# Editing a nanobody against ribosomal protein uL22

The surface this nanobody covers is a mostly helical patch on large ribosomal subunit protein uL22 from Acetivibrio thermocellus. Aromatic and aliphatic side chains lie alongside several acidic and basic ones, with a loop supplying part of the site.

Target sequence: MLTKREKKELGIGKDQGKAILRYARISPRKVRIVLDLIKGKDIDEAYAILRYTPKAASSILFKLLKSAEANATNNNGLNRDNLYVAEAYADQGPTLKRILPRARGSADRIRKRTSHITLVVKERS

Starting nanobody (VHH): QLQLVESGGGLVQAGGSMRLSCAASRNIDTLRMGWHRQAPGKQRELVAKIGIVFPSYADSVKGRFTISRDNTKNTVYLQMNSLKVEDTAVYYCAARDALRKQEYWGQGTQVTVSS

Predicted complex (target, then binder):
């Protein structure tokens, strides 16, 4: 059973399928390159683009798109034959910072950007 | 160019089962695959299709037919259970390449359901 907050975030009861992945271990810039390839595409075309695109973001987005499609059909009753990627965006998440100790009294800073990624699919009119 | 070859059709008694196969000449990983049928005197109709991830079905076959794909064998299947006389038709395999906007069709296989 989804919580009230989760239902609101996923847009349950709306004419869409929405999926969100928070704290993805990939920078917003890197994921946006691939998101731009799938914006506006029919869902089967979007899946095909992701399979042909050899980037780390592609596998992440493939899984997220599956969730958005399932939400569209299972939760909101949309026809999967007519779905397209209506929204595709990434927000900046926390930057993870690690300090790697060094023997010479200096320290390396390791900065790992994260992303909050949202995909929304809708039926074409 | 993609070639599709259907097999598995034939004569079956009502209530029986049959499995159709569609062998593709090339990789189908990025293709939407489907089955259509055409009964005598009727227009060709969609029976089932399977996108890269999920299947969908015509209402007349839901619960009785199952489409599946085996991308390692470049093959799509249609498992047909609880067959009815009205399922009698020529069944066609189809593929759509969404990236290239191309559709491909097989020659068809006859399915005949006798009472």
């Amino acid at each position: 059973m989804l919580t009230k907050r989760e239902k609101k975030e996923l847009g349950i009861g709306k004419d869409q399928g929405k999926a969100i992945l928070r704290y993805a271990r990939i920078s917003p810039r890197k994921v946006r390159i691939v998101l731009d390839l799938i914006k506006g595409k029919d869902i089967d075309e979007a899946y095909a683009i992701l399979r042909y695109t050899p980037k780390a973001a592609s596998s992440i987005l493939f899984k997220l798109l599956k969730s958005a499609e399932a939400n569209a059909t299972n939760n909101n009753g949309l026809n999967r034959d007519n779905l397209y990627v209506a929204e595709a965006y990434a927000d900046q998440g926390p930057t993870l910072k690690r300090i790697l100790p060094r023997a010479r009294g200096s320290a390396d800073r390791i900065r790992k950007r994260t992303s909050h990624i949202t995909l929304v699919v809708k039926e074409r009119s | 160019q993609l070639q599709l070859v259907e097999s598995g059709g034939g004569l079956v008694q009502a209530g029986g089962s049959m499995r159709l196969s569609c062998a593709a000449s090339r990789n189908i990983d990025t293709l939407r695959m489907g089955w259509h049928r055409q009964a005598p005197g009727k227009q060709r109709e969609l029976v089932a299709k399977i996108g890269i991830v999920f299947p969908s079905y015509a209402d007349s076959v839901k619960g009785r037919f199952t489409i599946s794909r085996d991308n390692t064998k470049n093959t799509v299947y249609l498992q047909m259970n609880s067959l009815k006389v009205e399922d009698t038709a020529v069944y066609y395999c189809a593929a759509r390449d969404a990236l290239r906007k191309q559709e491909y069709w097989g020659q068809g296989t006859q399915v005949t359901v006798s009472s």

All structures and effects of edits here are computed predictions, not measurements. Numbering is sequential along each chain and follows no antibody scheme. Every edit is in the binder, and each mutant is built on and compared with the reference, meaning the best design so far.

## Mutant 1: F54Y+A98L

With F54Y+A98L, binding is expected to increase greatly over the starting design. In CDR3, alanine 98 touches only target E45, whereas leucine reaches D44, E45 and A48, plausibly burying more surface. In CDR2, tyrosine 54 lies against target E69 and R80 just as phenylalanine does. The edits arrive together, so neither can claim the gain alone. Both carry forward in the new reference.

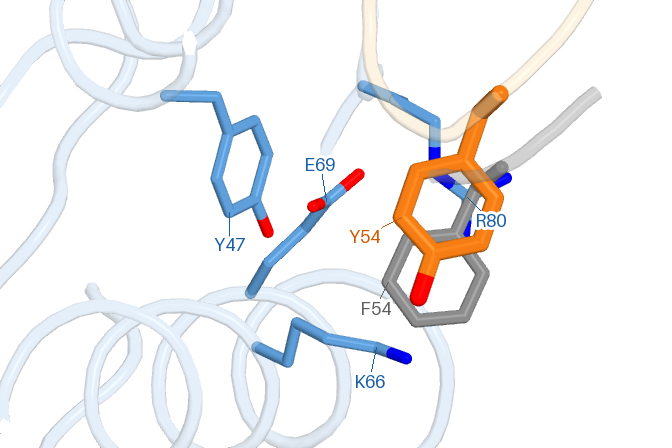
F54Y near target Y47, K66, E69 and R80, with the old side chain gray, the new one orange and target residues blue. Each close-up shows one of several predicted models, with close polar atoms joined by dashes; the text counts only contacts that most of the models share.

## Mutant 2: G51N+L98E

Computationally, the binder carrying G51N+L98E binds slightly less well than the reference. Glycine 51 in CDR2 only grazes target D44, while asparagine hydrogen-bonds to it and rests against target Y47. Glutamate 98, however, gives up target A48 and brings a negative charge close to D44. That repulsion may offset whatever the asparagine adds.

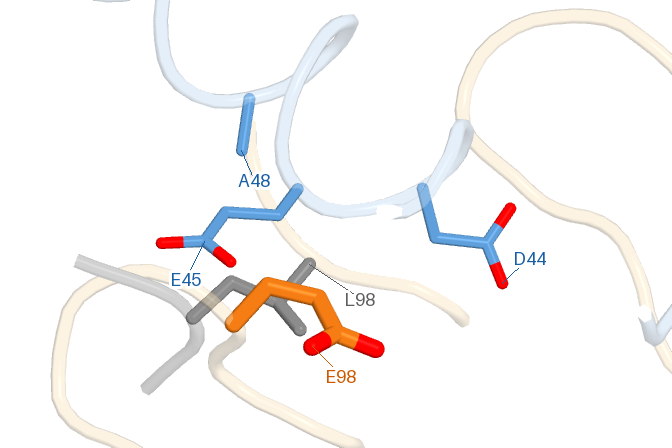
L98E beside target D44, E45 and A48.

## Mutant 3: I52L

With I52L, the complex is predicted to stay about as strong as before. Leucine keeps this CDR2 position against target Y47, A48 and R51 but loses F62, while binder D29 gains a backbone hydrogen bond to target R51. The site seems to tolerate a differently branched aliphatic side chain of the same size. The reference keeps isoleucine.

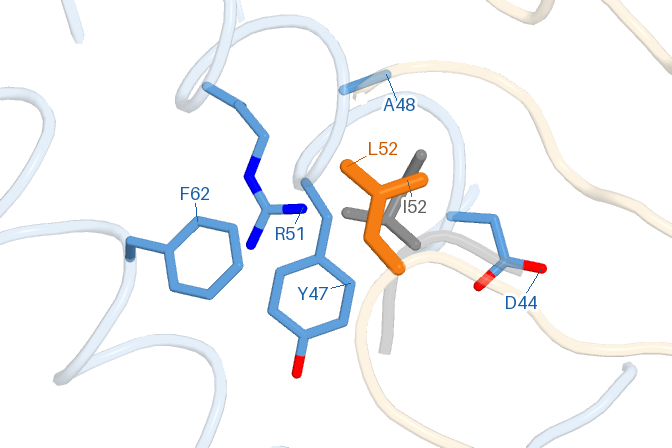
I52L among target D44, Y47, A48, R51 and F62.

## Mutant 4: Y54F+L98P

Y54F+L98P, when placed in the reference, shifts predicted binding unfavorably. Position 54 still meets target E69 and R80 without its hydroxyl. Proline 98 retains target D44 and E45 but misses A48, and neighboring binder L99 leaves target I49. Proline's short, rigid ring may reshape CDR3, though this pair cannot separate the two edits.

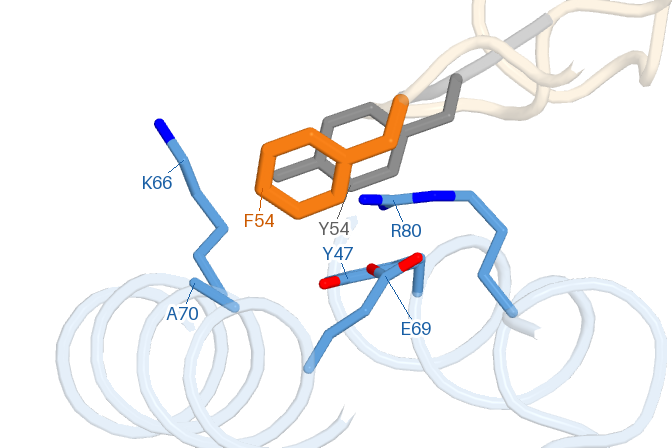
Y54F with target Y47, K66, E69, A70 and R80.

## Mutant 5: G51N+K101H

Put simply, G51N+K101H is predicted to make this binder stick less tightly. Asparagine 51 again hydrogen-bonds to target D44, but in CDR3 the salt bridge from lysine 101 to target E45 gives way to a glancing contact. Histidine is shorter and mostly neutral, so the lost charge pairing is a likely cost. Binder Y54 also leaves target E69 for I43 and D44, which suggests a wider rearrangement.

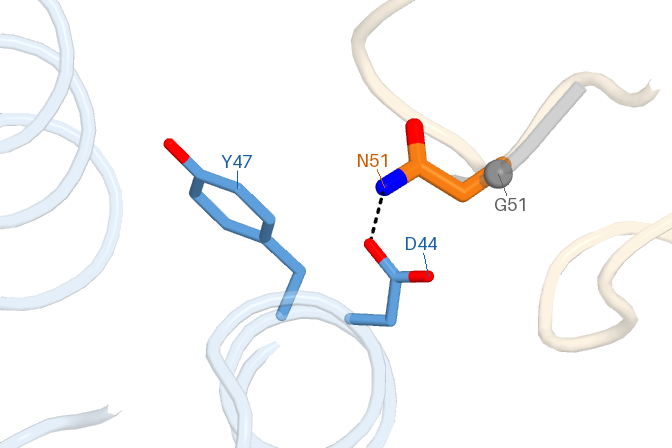
G51N next to target D44 and Y47.

## Mutant 6: T30G

Once T30G is introduced, binding is expected to fall sharply relative to the reference. Threonine 30 in CDR1 leans on target R51, whereas glycine offers only a backbone hydrogen bond to target Y52. CDR2 suffers too, as binder I52 loses target R51 and binder V53 loses target F62. Removing the side chain probably costs both packing and loop rigidity.

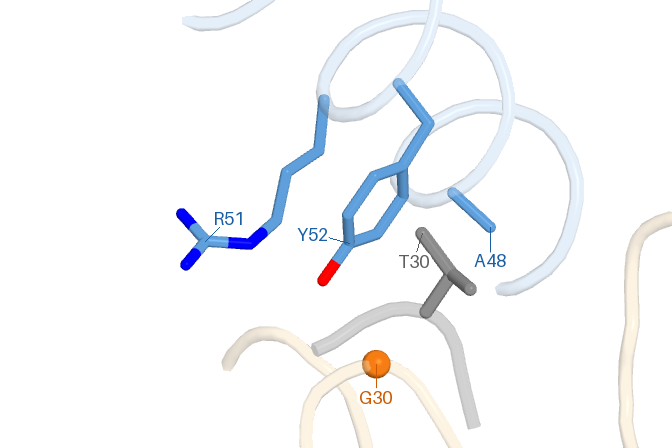
T30G alongside target A48, R51 and Y52.

## Mutant 7: I52Y

In the calculations, the binder carrying I52Y compares very unfavorably with the reference. Isoleucine nestles among target Y47, A48, R51 and F62. The tyrosine mutant has no reliably predicted binding arrangement, so there are no new contacts to interpret. The large ring may fit this site poorly, but that is a guess.

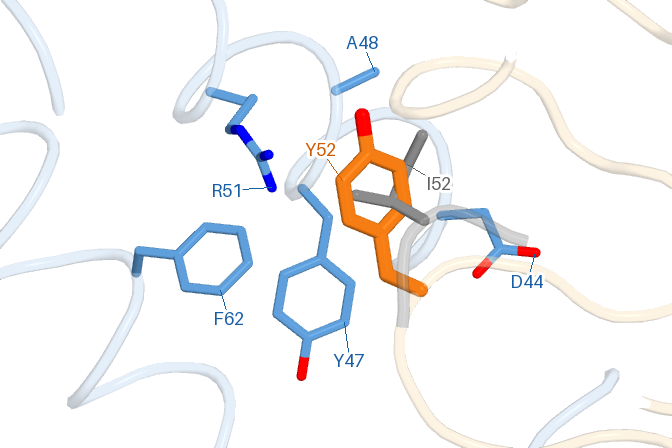
I52Y with target D44, Y47, A48, R51 and F62.

## Mutant 8: Y54F+L98F

Owing to Y54F+L98F, the modelled complex weakens. Position 54 keeps target E69 and R80. Phenylalanine 98 touches target D44 and E45, but both it and binder L99 lose target A48. A flat ring may follow this helix less well than leucine does, although the missing hydroxyl at 54 could also contribute.

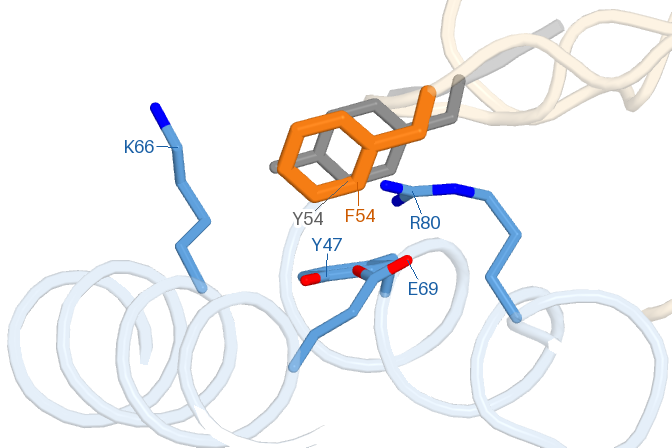
Y54F near target Y47, K66, E69 and R80.

## Mutant 9: R96Y

Placed in the reference, R96Y shifts predicted binding favorably. Neither arginine nor tyrosine at this CDR3 position makes a lasting contact with the target, so the contacts do not explain the gain. An indirect effect on loop shape is possible. R96Y carries forward in the new reference.

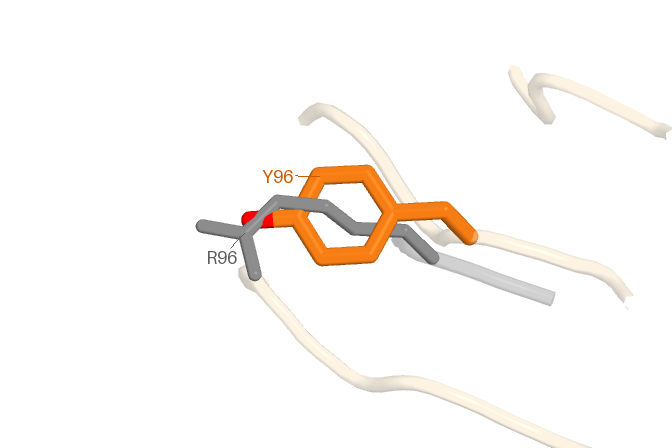
R96Y, with no target residue close enough to be drawn.

## Mutant 10: L98P

In short, L98P is expected to loosen the binder's hold. Proline again keeps target D44 and E45 while dropping A48, and binder L99 again loses target I49. This time Y54 is untouched, so the proline edit is enough by itself to do harm, probably through shorter reach or a constrained backbone.

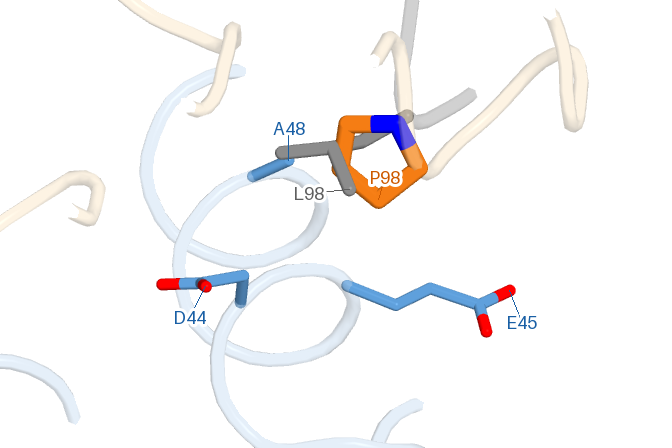
L98P beside target D44, E45 and A48.

## Mutant 11: L31Y

With L31Y in place, binding is expected to increase relative to the reference. This CDR1 residue has no consistent target partner before or after the edit, and binder I52 actually loses its contact with target R51. The contacts leave the gain unexplained, though tyrosine might help position the loop. This mutant becomes the reference.

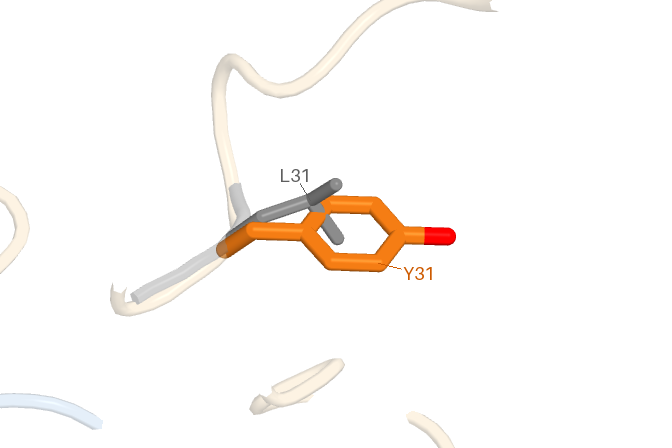
L31Y, with no target residue near enough to appear.

## Mutant 12: T30G+K101R

Computationally, the binder carrying T30G+K101R binds far less well than the reference. Glycine 30 trades packing against target A48 and R51 for a backbone hydrogen bond to target Y52. Arginine 101 keeps the positive charge yet loses the salt bridge to target E45. A new bridge from binder D29 to target R51 apparently cannot compensate. T30G alone is very costly in mutant 6, so the arginine's share is uncertain.

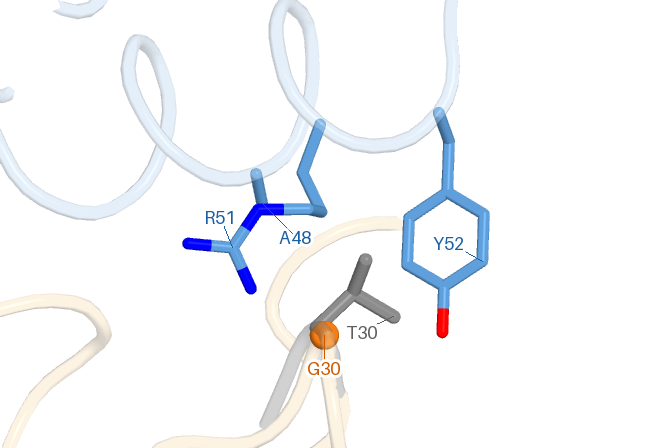
T30G near target A48, R51 and Y52.

## Mutant 13: V53W

Owing to V53W, the predicted complex weakens. Valine in CDR2 sits against target Y47, F62 and K66. Tryptophan keeps these, reaches E69 and hydrogen-bonds to Y47. Meanwhile, binder T30 loses target A48 and R51, and binder D29 loses its backbone hydrogen bond to R51. The bulky ring seems to gain local contacts at the expense of CDR1.

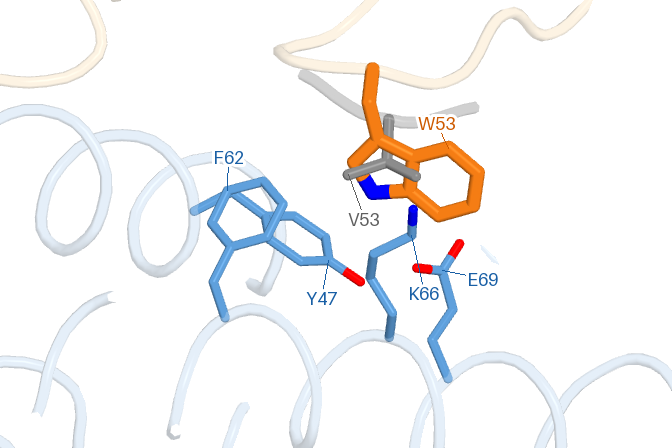
V53W among target Y47, F62, K66 and E69.

## Mutant 14: I52Y+Y54Q

I52Y+Y54Q, added to the reference, shifts computed binding steeply downward. The binder's new tyrosine 52 keeps target Y47, A48 and F62 and adds backbone hydrogen bonds with D44 and K66, but binder V53 loses target Y47. Glutamine 54 stays on target R80, gaining a backbone hydrogen bond there, and gives up E69. Given mutant 7, the ring at 52 is a likely cause, though losing the ring at 54 may also matter.

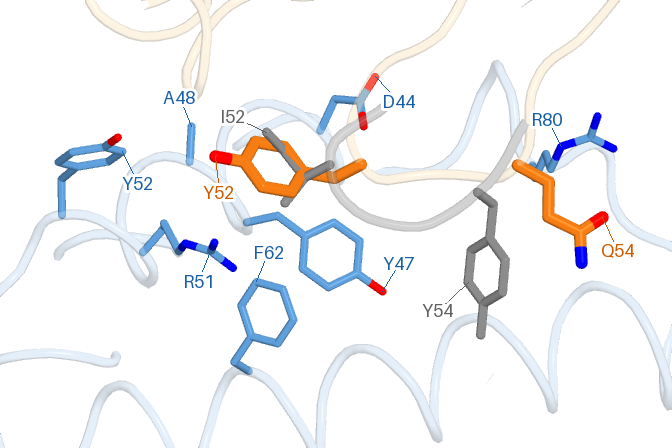
I52Y+Y54Q with target D44, Y47, A48, R51, Y52, F62 and R80.

## The resulting design

The best design is mutant 11, which carries L31Y+F54Y+R96Y+A98L. Its predicted binding is far better than that of the starting nanobody, with moderate confidence in the modelled interface.

Final sequence: QLQLVESGGGLVQAGGSMRLSCAASRNIDTYRMGWHRQAPGKQRELVAKIGIVYPSYADSVKGRFTISRDNTKNTVYLQMNSLKVEDTAVYYCAAYDLLRKQEYWGQGTQVTVSS

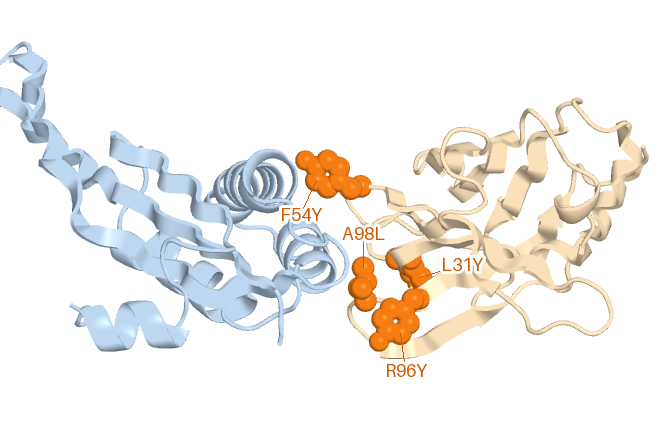
The whole final complex, with the target pale blue, the binder pale orange and the side chains of L31Y+F54Y+R96Y+A98L as orange spheres.

## What this target wants from a binder

The predictions favor modest aliphatic side chains on the helical face: isoleucine or leucine at binder 52 against target Y47 and A48, valine at 53 against target Y47, F62 and K66, and leucine at 98 reaching target A48 beside binder L99. They also favor threonine over glycine at 30, and tyrosines at 31 and 96, which seem to act indirectly.

Around that core, the best model pairs binder R32, K49 and K101 with target D44, D81 and E45 respectively, and lays binder Y54 against target E69 and R80. None of these positions is tested alone.

The predictions disfavor tyrosine at 52, tryptophan at 53 and proline at 98. Glutamate or phenylalanine at 98 and replacements for K101 also look unpromising, though only on the evidence of paired edits. Extra hydrogen bonds do not appear to repay the loss of existing packing or salt bridges.